Interviewer: The target is a carrier domain-containing protein from Bacteroidota, possibly just one domain of it, and the design is a 74-residue minibinder.

Target sequence: MTMKNQAIAIKRPLQDQIVNTISWTLNIAPQRLLPYTHFVDDLHLDDLDMMLLIAALENHLDVYLTPEQVASIETIADVTRCFSSN

Starting binder: SLDIEYRLEVIEVLLKRLKSLKDSPVYKKAKESYEKIEKNEEPTIKEVIDLKNKVVNFYLDARKKGELKEVENQ

Modelled complex:
Amino acid sequence: MTMKNQAIAIKRPLQDQIVNTISWTLNIAPQRLLPYTHFVDDLHLDDLDMMLLIAALENHLDVYLTPEQVASIETIADVTRCFSSN
Amino acid sequence: SLDIEYRLEVIEVLLKRLKSLKDSPVYKKAKESYEKIEKNEEPTIKEVIDLKNKVVNFYLDARKKGELKEVENQ
């Protein structure tokens, strides 16, 4: 009994949820989604891609950003910041 | 408010991209709902968010199925 490890439920941090949602929504390998990755300069996303990314995250996390917050997003770290502070 | 207007813009942009599916019951209902909300003097943020979520999900599903004709936005 004591020698068998029980599976420990590990809470998935918000950052992992954000990366997974972006990866699924835009079909981008998670390895390309690092905190300093720029959506426009590095991933070449257009305005529609950005709109879909934000909307999918809002839907999945049930958190809704202000237009000012949306305008402030340039990197993955910016997304994490915006959804953490709500 | 700005939150409502921003969300309505999202809905409008996506519905324009979905015009190839204009005969779909989902499209028709979403378009009708959008027009009612746009003309409403006091739409609630909940109504707008609910519609936005439905339109986003519809768009993503259509894109994954390859049903969006739009090669490029002209």
């Amino acid at each position: 009994m004591t020698m068998k490890n029980q599976a420990i439920a590990i809470k998935r941090p918000l950052q992992d949820q954000i990366v997974n949602t972006i990866s699924w929504t835009l079909n981008i390998a998670p390895q390309r989604l690092l905190p300093y990755t720029h959506f426009v300069d590095d991933l070449h996303l257009d305005d529609l891609d950005m709109m879909l990314l934000i909307a999918a995250l809002e839907n999945h996390l049930d958190v809704y950003l202000t237009p000012e917050q949306v305008a402030s997003i340039e990197t993955i770290a910016d997304v994490t910041r915006c959804f953490s502070s709500n | 408010s700005l939150d409502i207007e921003y969300r309505l813009e999202v809905i409008e942009v996506l519905l324009k991209r979905l015009k190839s599916l204009k005969d779909s019951p989902v499209y028709k209902k979403a378009k009708e709902s959008y027009e009612k909300i746009e003309k409403n003097e006091e739409p609630t943020i909940k109504e707008v968010i609910d519609l936005k979520n439905k339109v986003v999900n519809f768009y993503l599903d259509a894109r994954k199925k390859g049903e969006l004709k739009e090669v490029e936005n002209q």

Where does the binder sit?

Designer: On a mostly helical surface. The target offers nonpolar L48, M51, L52 and A55, polar D49, E58 and N59, the W24–T25 pair, and a stretch from Y64 to V70. Binder helices 1 and 3 face it. All the structures and outcomes here come from computation, so each verdict on binding is a prediction, not a measurement.

Interviewer: Take the binder mutation L60M, in helix 3.

Designer: Predicted binding is reduced. Leucine rests against target T25, and methionine keeps that contact while reaching target L52. The added contact doesn't explain the decline, though a more flexible side chain may cost more to hold in place.

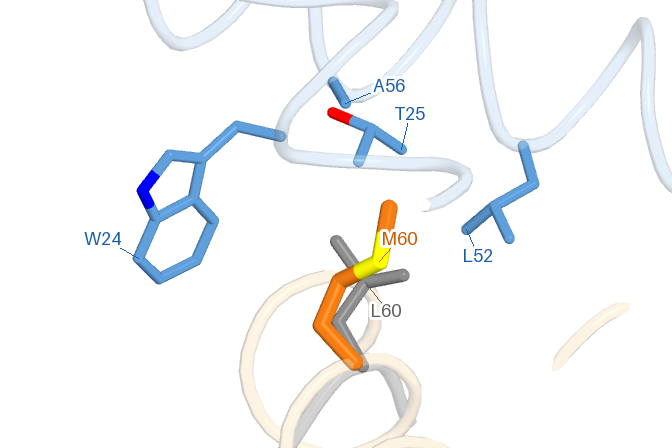
L60M with target W24, T25, L52 and A56; close-ups show the old side chain gray, the new one orange and target residues blue. Throughout, dashed lines are the polar contacts of just the one model drawn; some don't hold up in repeat predictions, and the text doesn't count them.

Interviewer: What about K52Q, in the same helix?

Designer: The modelled interaction gets stronger. Lysine's salt bridge to target E58 becomes a neutral hydrogen bond, and helix 1 gains contacts with target L48, M51 and Y64. Binder R7 already pairs with E58, so a second positive charge may be unnecessary. This mutant becomes the parent, the design that later mutants are built on and compared with.

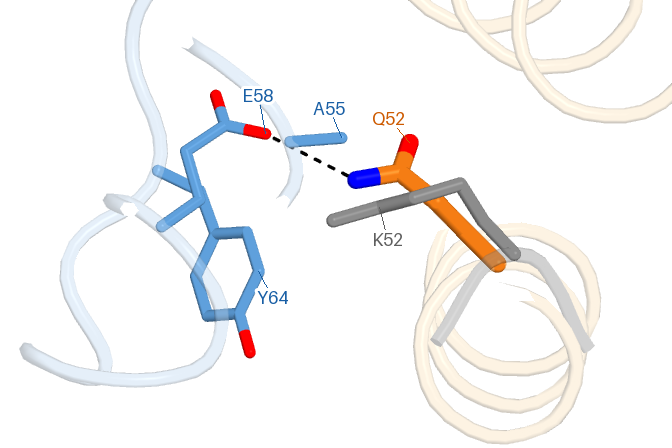
K52Q with target A55, E58 and Y64.

Interviewer: And next door, N53W?

Designer: It is a poorer predicted binder. Asparagine touches target N59 and Y64 and hydrogen-bonds to the tyrosine. Tryptophan bonds to N59 instead and loses Y64, while binder R17 loses a salt bridge to target D49. The large ring probably fits this polar spot badly.

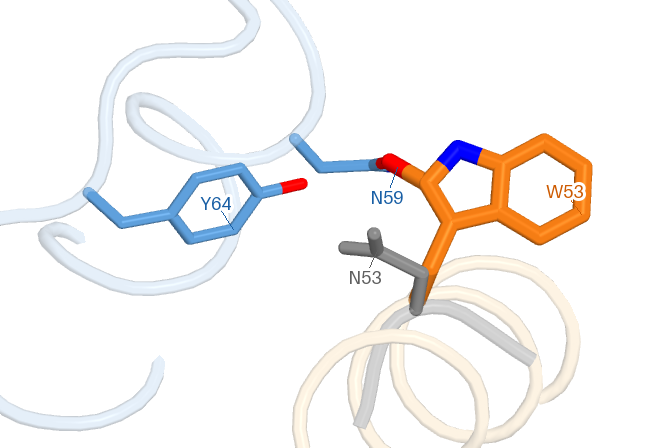
N53W with target N59 and Y64.

Interviewer: How does E72N fare?

Designer: Predicted binding is unchanged. The position lies in a loop near the binder's end, where neither side chain keeps hold of the target. A salt bridge appears between binder R17 and target D46, without evident benefit.

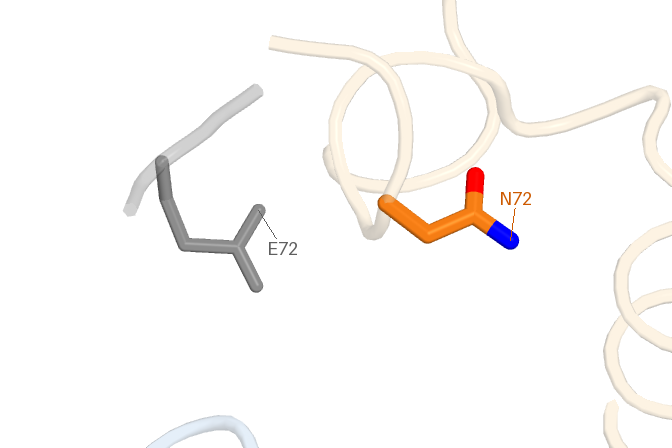
E72N, with the old binder laid onto the new pose and no target residue near enough to draw.

Interviewer: Suppose Y6N, in helix 1, comes together with Q52L.

Designer: That mutant is far less likely to bind, by the model, which cannot place it reliably. In the parent, Y6 lies against target P67 and V70, and Q52 bonds to target E58. Asparagine lacks the ring's broad surface and leucine's side chain cannot hydrogen-bond, so either could be responsible.

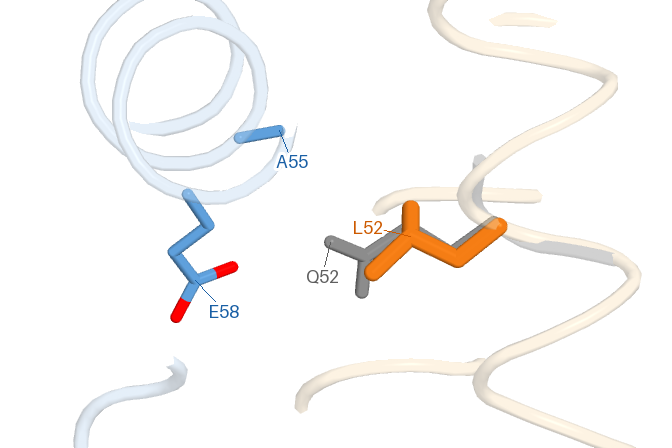
Q52L with target A55 and E58, the mutant laid onto the parent's pose.

Interviewer: What does R7V do in helix 1?

Designer: Predicted binding is sharply reduced, and no dependable pose emerges. Arginine forms a salt bridge with target E58, lies along target Y64 and hydrogen-bonds to the backbone of target L65. Valine presumably puts a nonpolar group beside polar atoms that it cannot satisfy.

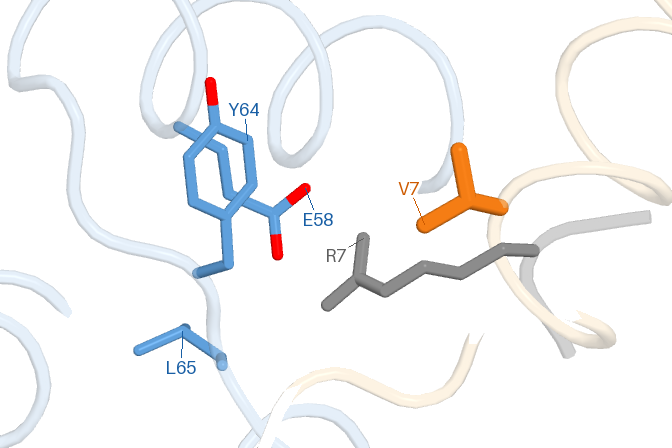
R7V with target E58, Y64 and L65.

Interviewer: And the longer leucine, R7L?

Designer: It too is expected to be a much weaker binder, with its placement uncertain. Leucine offers more nonpolar surface, but like valine it has no side-chain donor for target E58 or the L65 backbone.

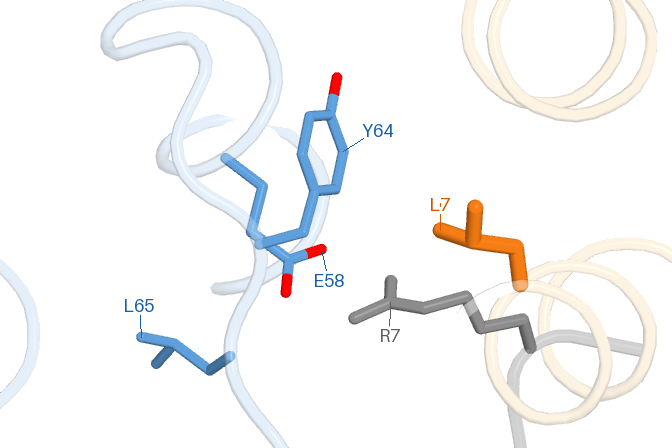
R7L with target E58, Y64 and L65.

Interviewer: How about Y6L with R63Y, one in each interface helix?

Designer: The modelled interaction gets much weaker. Leucine keeps target P67 but trades V70 for M51. At binder position 63, a hydrogen bond to the target T25 backbone gives way to contact with target W24 and a bond to N27. Binder V13, Y59 and L60 also lose nonpolar contacts, which may matter, but the two mutations' effects can't be separated.

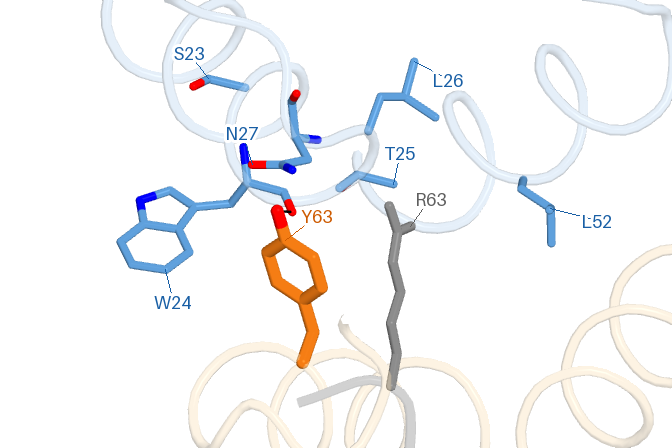
R63Y with target S23, W24, T25, L26, N27 and L52.

Interviewer: Back at position 53, what of N53H?

Designer: By the model, it is about as likely to bind as the parent. Histidine preserves the contact with target N59 and the hydrogen bond to target Y64. Tryptophan loses that bond, which suggests that a modest polar side chain suits the spot.

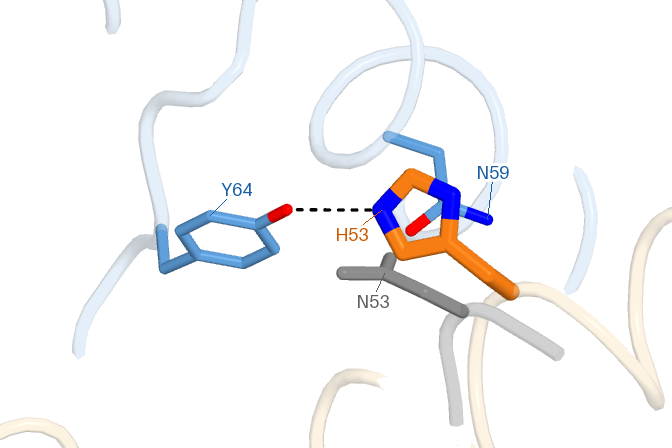
N53H with target N59 and Y64.

Interviewer: What happens with V56I, in helix 3?

Designer: Predicted binding holds level. Valine touches target A55 and N59, and isoleucine adds target A56, while binder L60 slips off target W24. There seems to be room for the extra carbon, but no net reward.

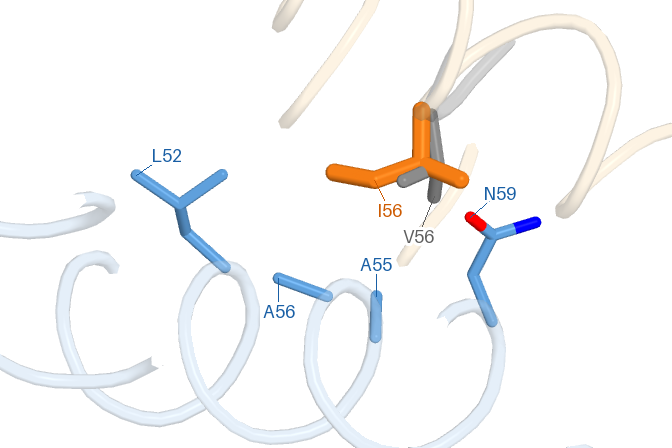
V56I with target L52, A55, A56 and N59.

Interviewer: Consider R17W in helix 1, paired with N57S in helix 3.

Designer: The pair makes a poorer predicted binder. Tryptophan keeps arginine's contact with target L48 but cannot form its salt bridge to D49. The shorter serine drops asparagine's hydrogen bond to target N59. Either loss could contribute.

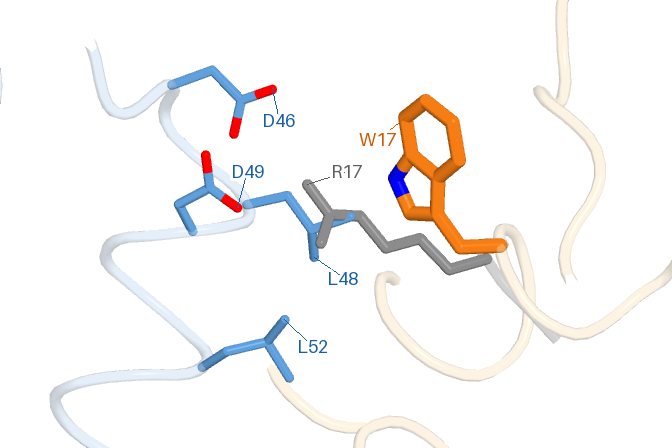
R17W with target D46, L48, D49 and L52.

Interviewer: And L2H, at the start of helix 1, with Q52I?

Designer: Predicted binding falls steeply. Leucine only grazes target P67, and histidine makes no lasting contact. Isoleucine gives up the bond to target E58 and merely brushes A55, while binder R7 leaves target Y64. Both mutants with a nonpolar residue at binder position 52 fare badly, though each carries a second mutation.

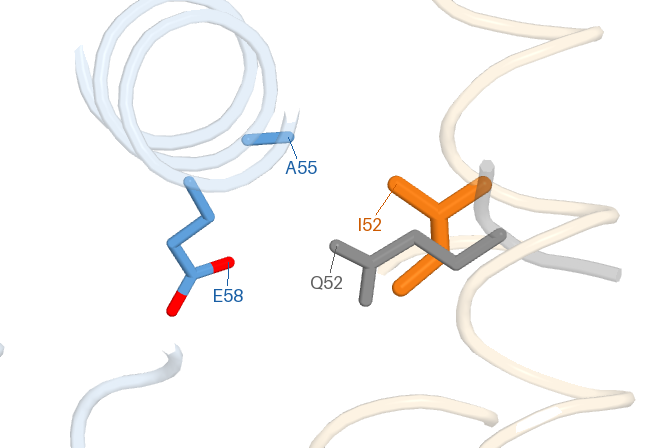
Q52I with target A55 and E58.

Interviewer: What comes of E32K, in helix 2, plus L60I?

Designer: This is a better predicted binder, and it becomes the parent. Position 32 stays off the target either way. The parent's L60 touches target W24, and isoleucine reaches both W24 and T25. Nearby, binder K64 engages W24, and binder R63 takes over from R17 as the partner of target D49. The compact, branched isoleucine may seat this end of the helix better, but the charge reversal could also help with an acidic target.

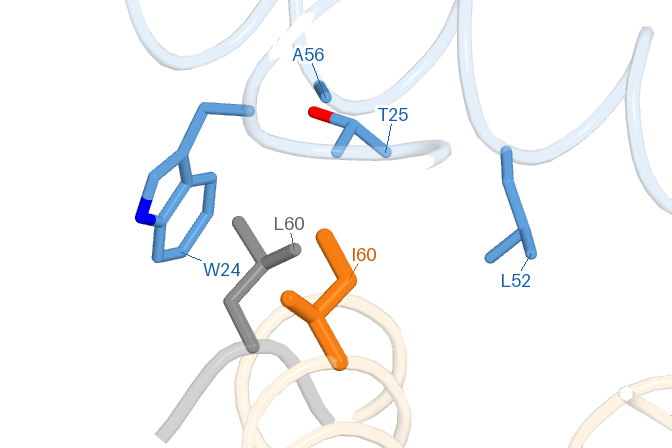
L60I with target W24, T25, L52 and A56.

Interviewer: What does the model make of V13Y, in helix 1?

Designer: It expects a weaker binder. Valine sits against target M51, whereas tyrosine meets L48 and the whole pose shifts. Binder Y6 loses target P67 and binder R17 loses L48, so the ring seems too bulky for the existing arrangement.

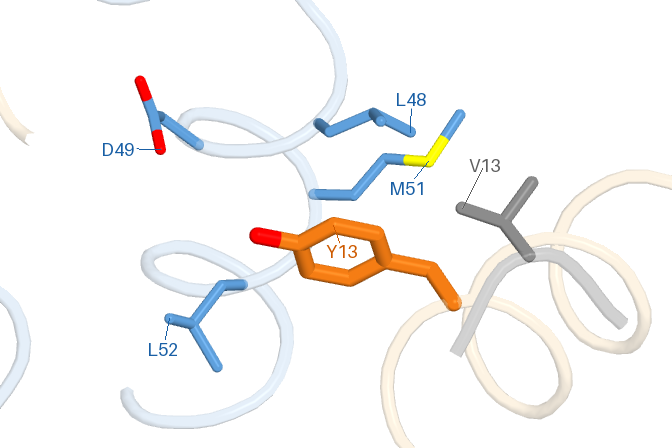
V13Y with target L48, D49, M51 and L52.

Interviewer: And I49M, in helix 3?

Designer: The modelled interaction becomes far weaker. Both side chains lie against target Y64, so the contacts don't account for it.

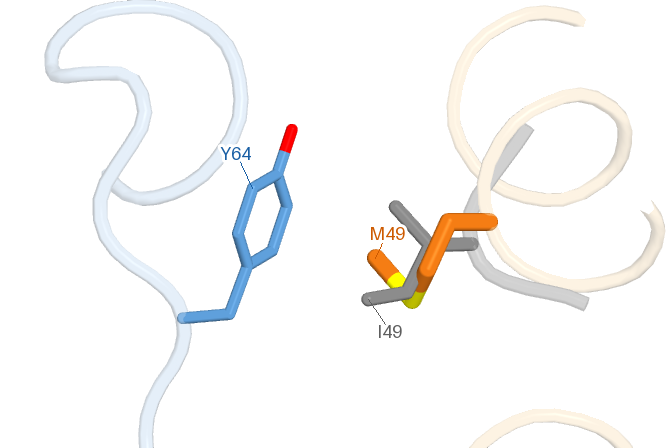
I49M with target Y64.

Interviewer: Suppose I49W is combined with L14M, in helix 1.

Designer: Predicted binding stays about the same. Tryptophan retains target Y64, and methionine adds target M51 to leucine's contact with L52, while binder Y6 loses target P67. One mutation could be offsetting the other.

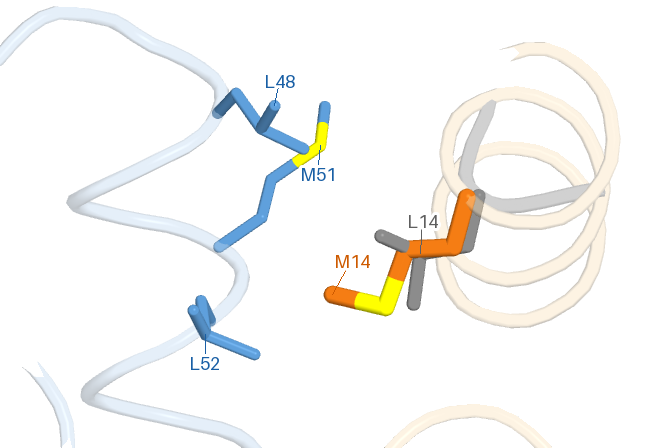
L14M with target L48, M51 and L52.

Interviewer: What about R17F on its own?

Designer: It is neither a better nor a poorer predicted binder. Phenylalanine touches target L48 just as arginine does. In this parent binder R63 pairs with target D49, which may leave the charge at position 17 dispensable.

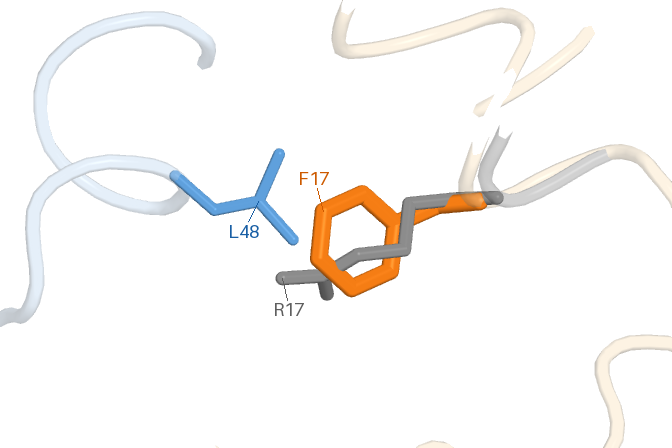
R17F with target L48.

Interviewer: How does R7G do?

Designer: Predicted binding is essentially unchanged. Glycine loses arginine's contacts with target E58, Y64 and L65, but the binder's N-terminus steps in: S1 hydrogen-bonds to E58 and the L65 backbone, and L2 meets Y64. Glycine may leave room for this substitution where valine and leucine don't, although those mutants have an earlier parent.

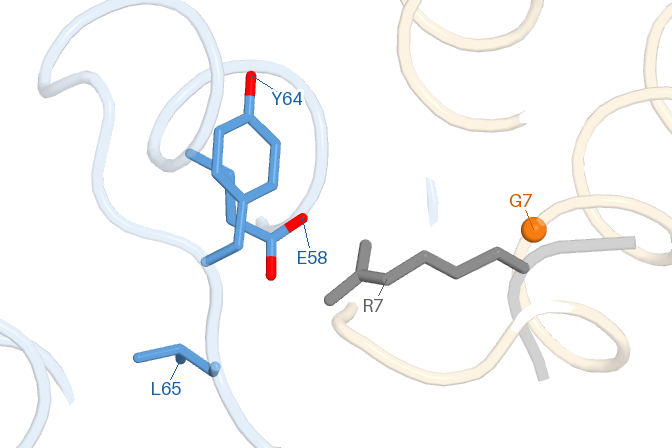
R7G with target E58, Y64 and L65.

Interviewer: And L14F?

Designer: Predicted binding is improved, and the mutation is kept. Leucine touches only target L52, while phenylalanine spans L48, M51 and L52. Binder I60 also reaches L52. The broad, rigid ring plausibly covers this nonpolar patch more fully.

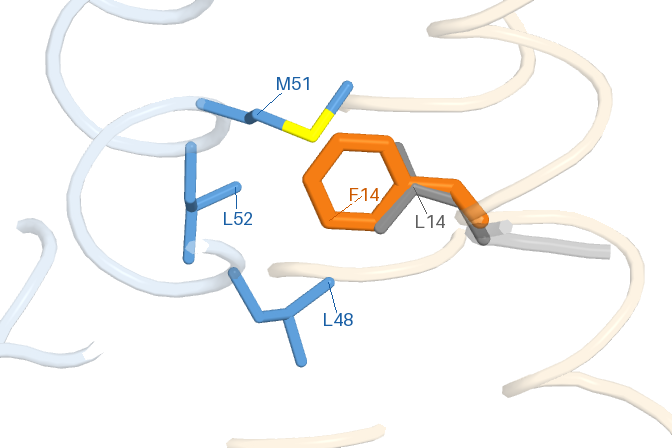
L14F with target L48, M51 and L52.

Interviewer: Which design comes out best overall?

Designer: That one, carrying L14F, E32K, K52Q and L60I. It is expected to be a much stronger binder than the starting design, and its interface is modelled with confidence.

Final binder: SLDIEYRLEVIEVFLKRLKSLKDSPVYKKAKKSYEKIEKNEEPTIKEVIDLQNKVVNFYIDARKKGELKEVENQ

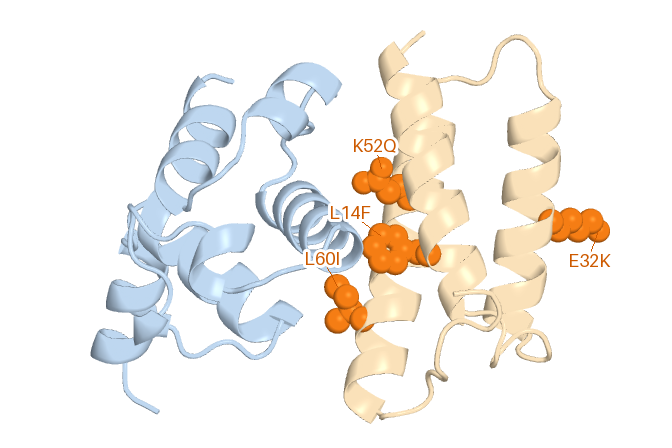
The final complex, with the target pale blue, the binder pale orange and side chains that differ from the start as orange spheres.

Interviewer: So what does this target want from a binder?

Designer: The predictions favor nonpolar cover for target L48, M51 and L52, with an aromatic ring at binder position 14 and a small side chain at 13, supported by V10 and Y59. Binder Y6 covers target P67 and V70, and I49 rests on target Y64. At the other end, they favor isoleucine at binder position 60 against target W24 and T25, with binder K64 on W24 and R63 paired with target D49.

They also favor hydrogen-bond partners for the target's polar groups: binder R7 and Q52 for E58, asparagine or histidine at binder position 53 for Y64, and binder N57 for N59. Positions 17, 56 and 72 tolerate some change. The substitutions to avoid are valine or leucine at 7, large rings at 13 or 53, and methionine at 49 or 60. Replacing Y6 or making position 52 nonpolar also looks risky, although that evidence comes only from paired mutations.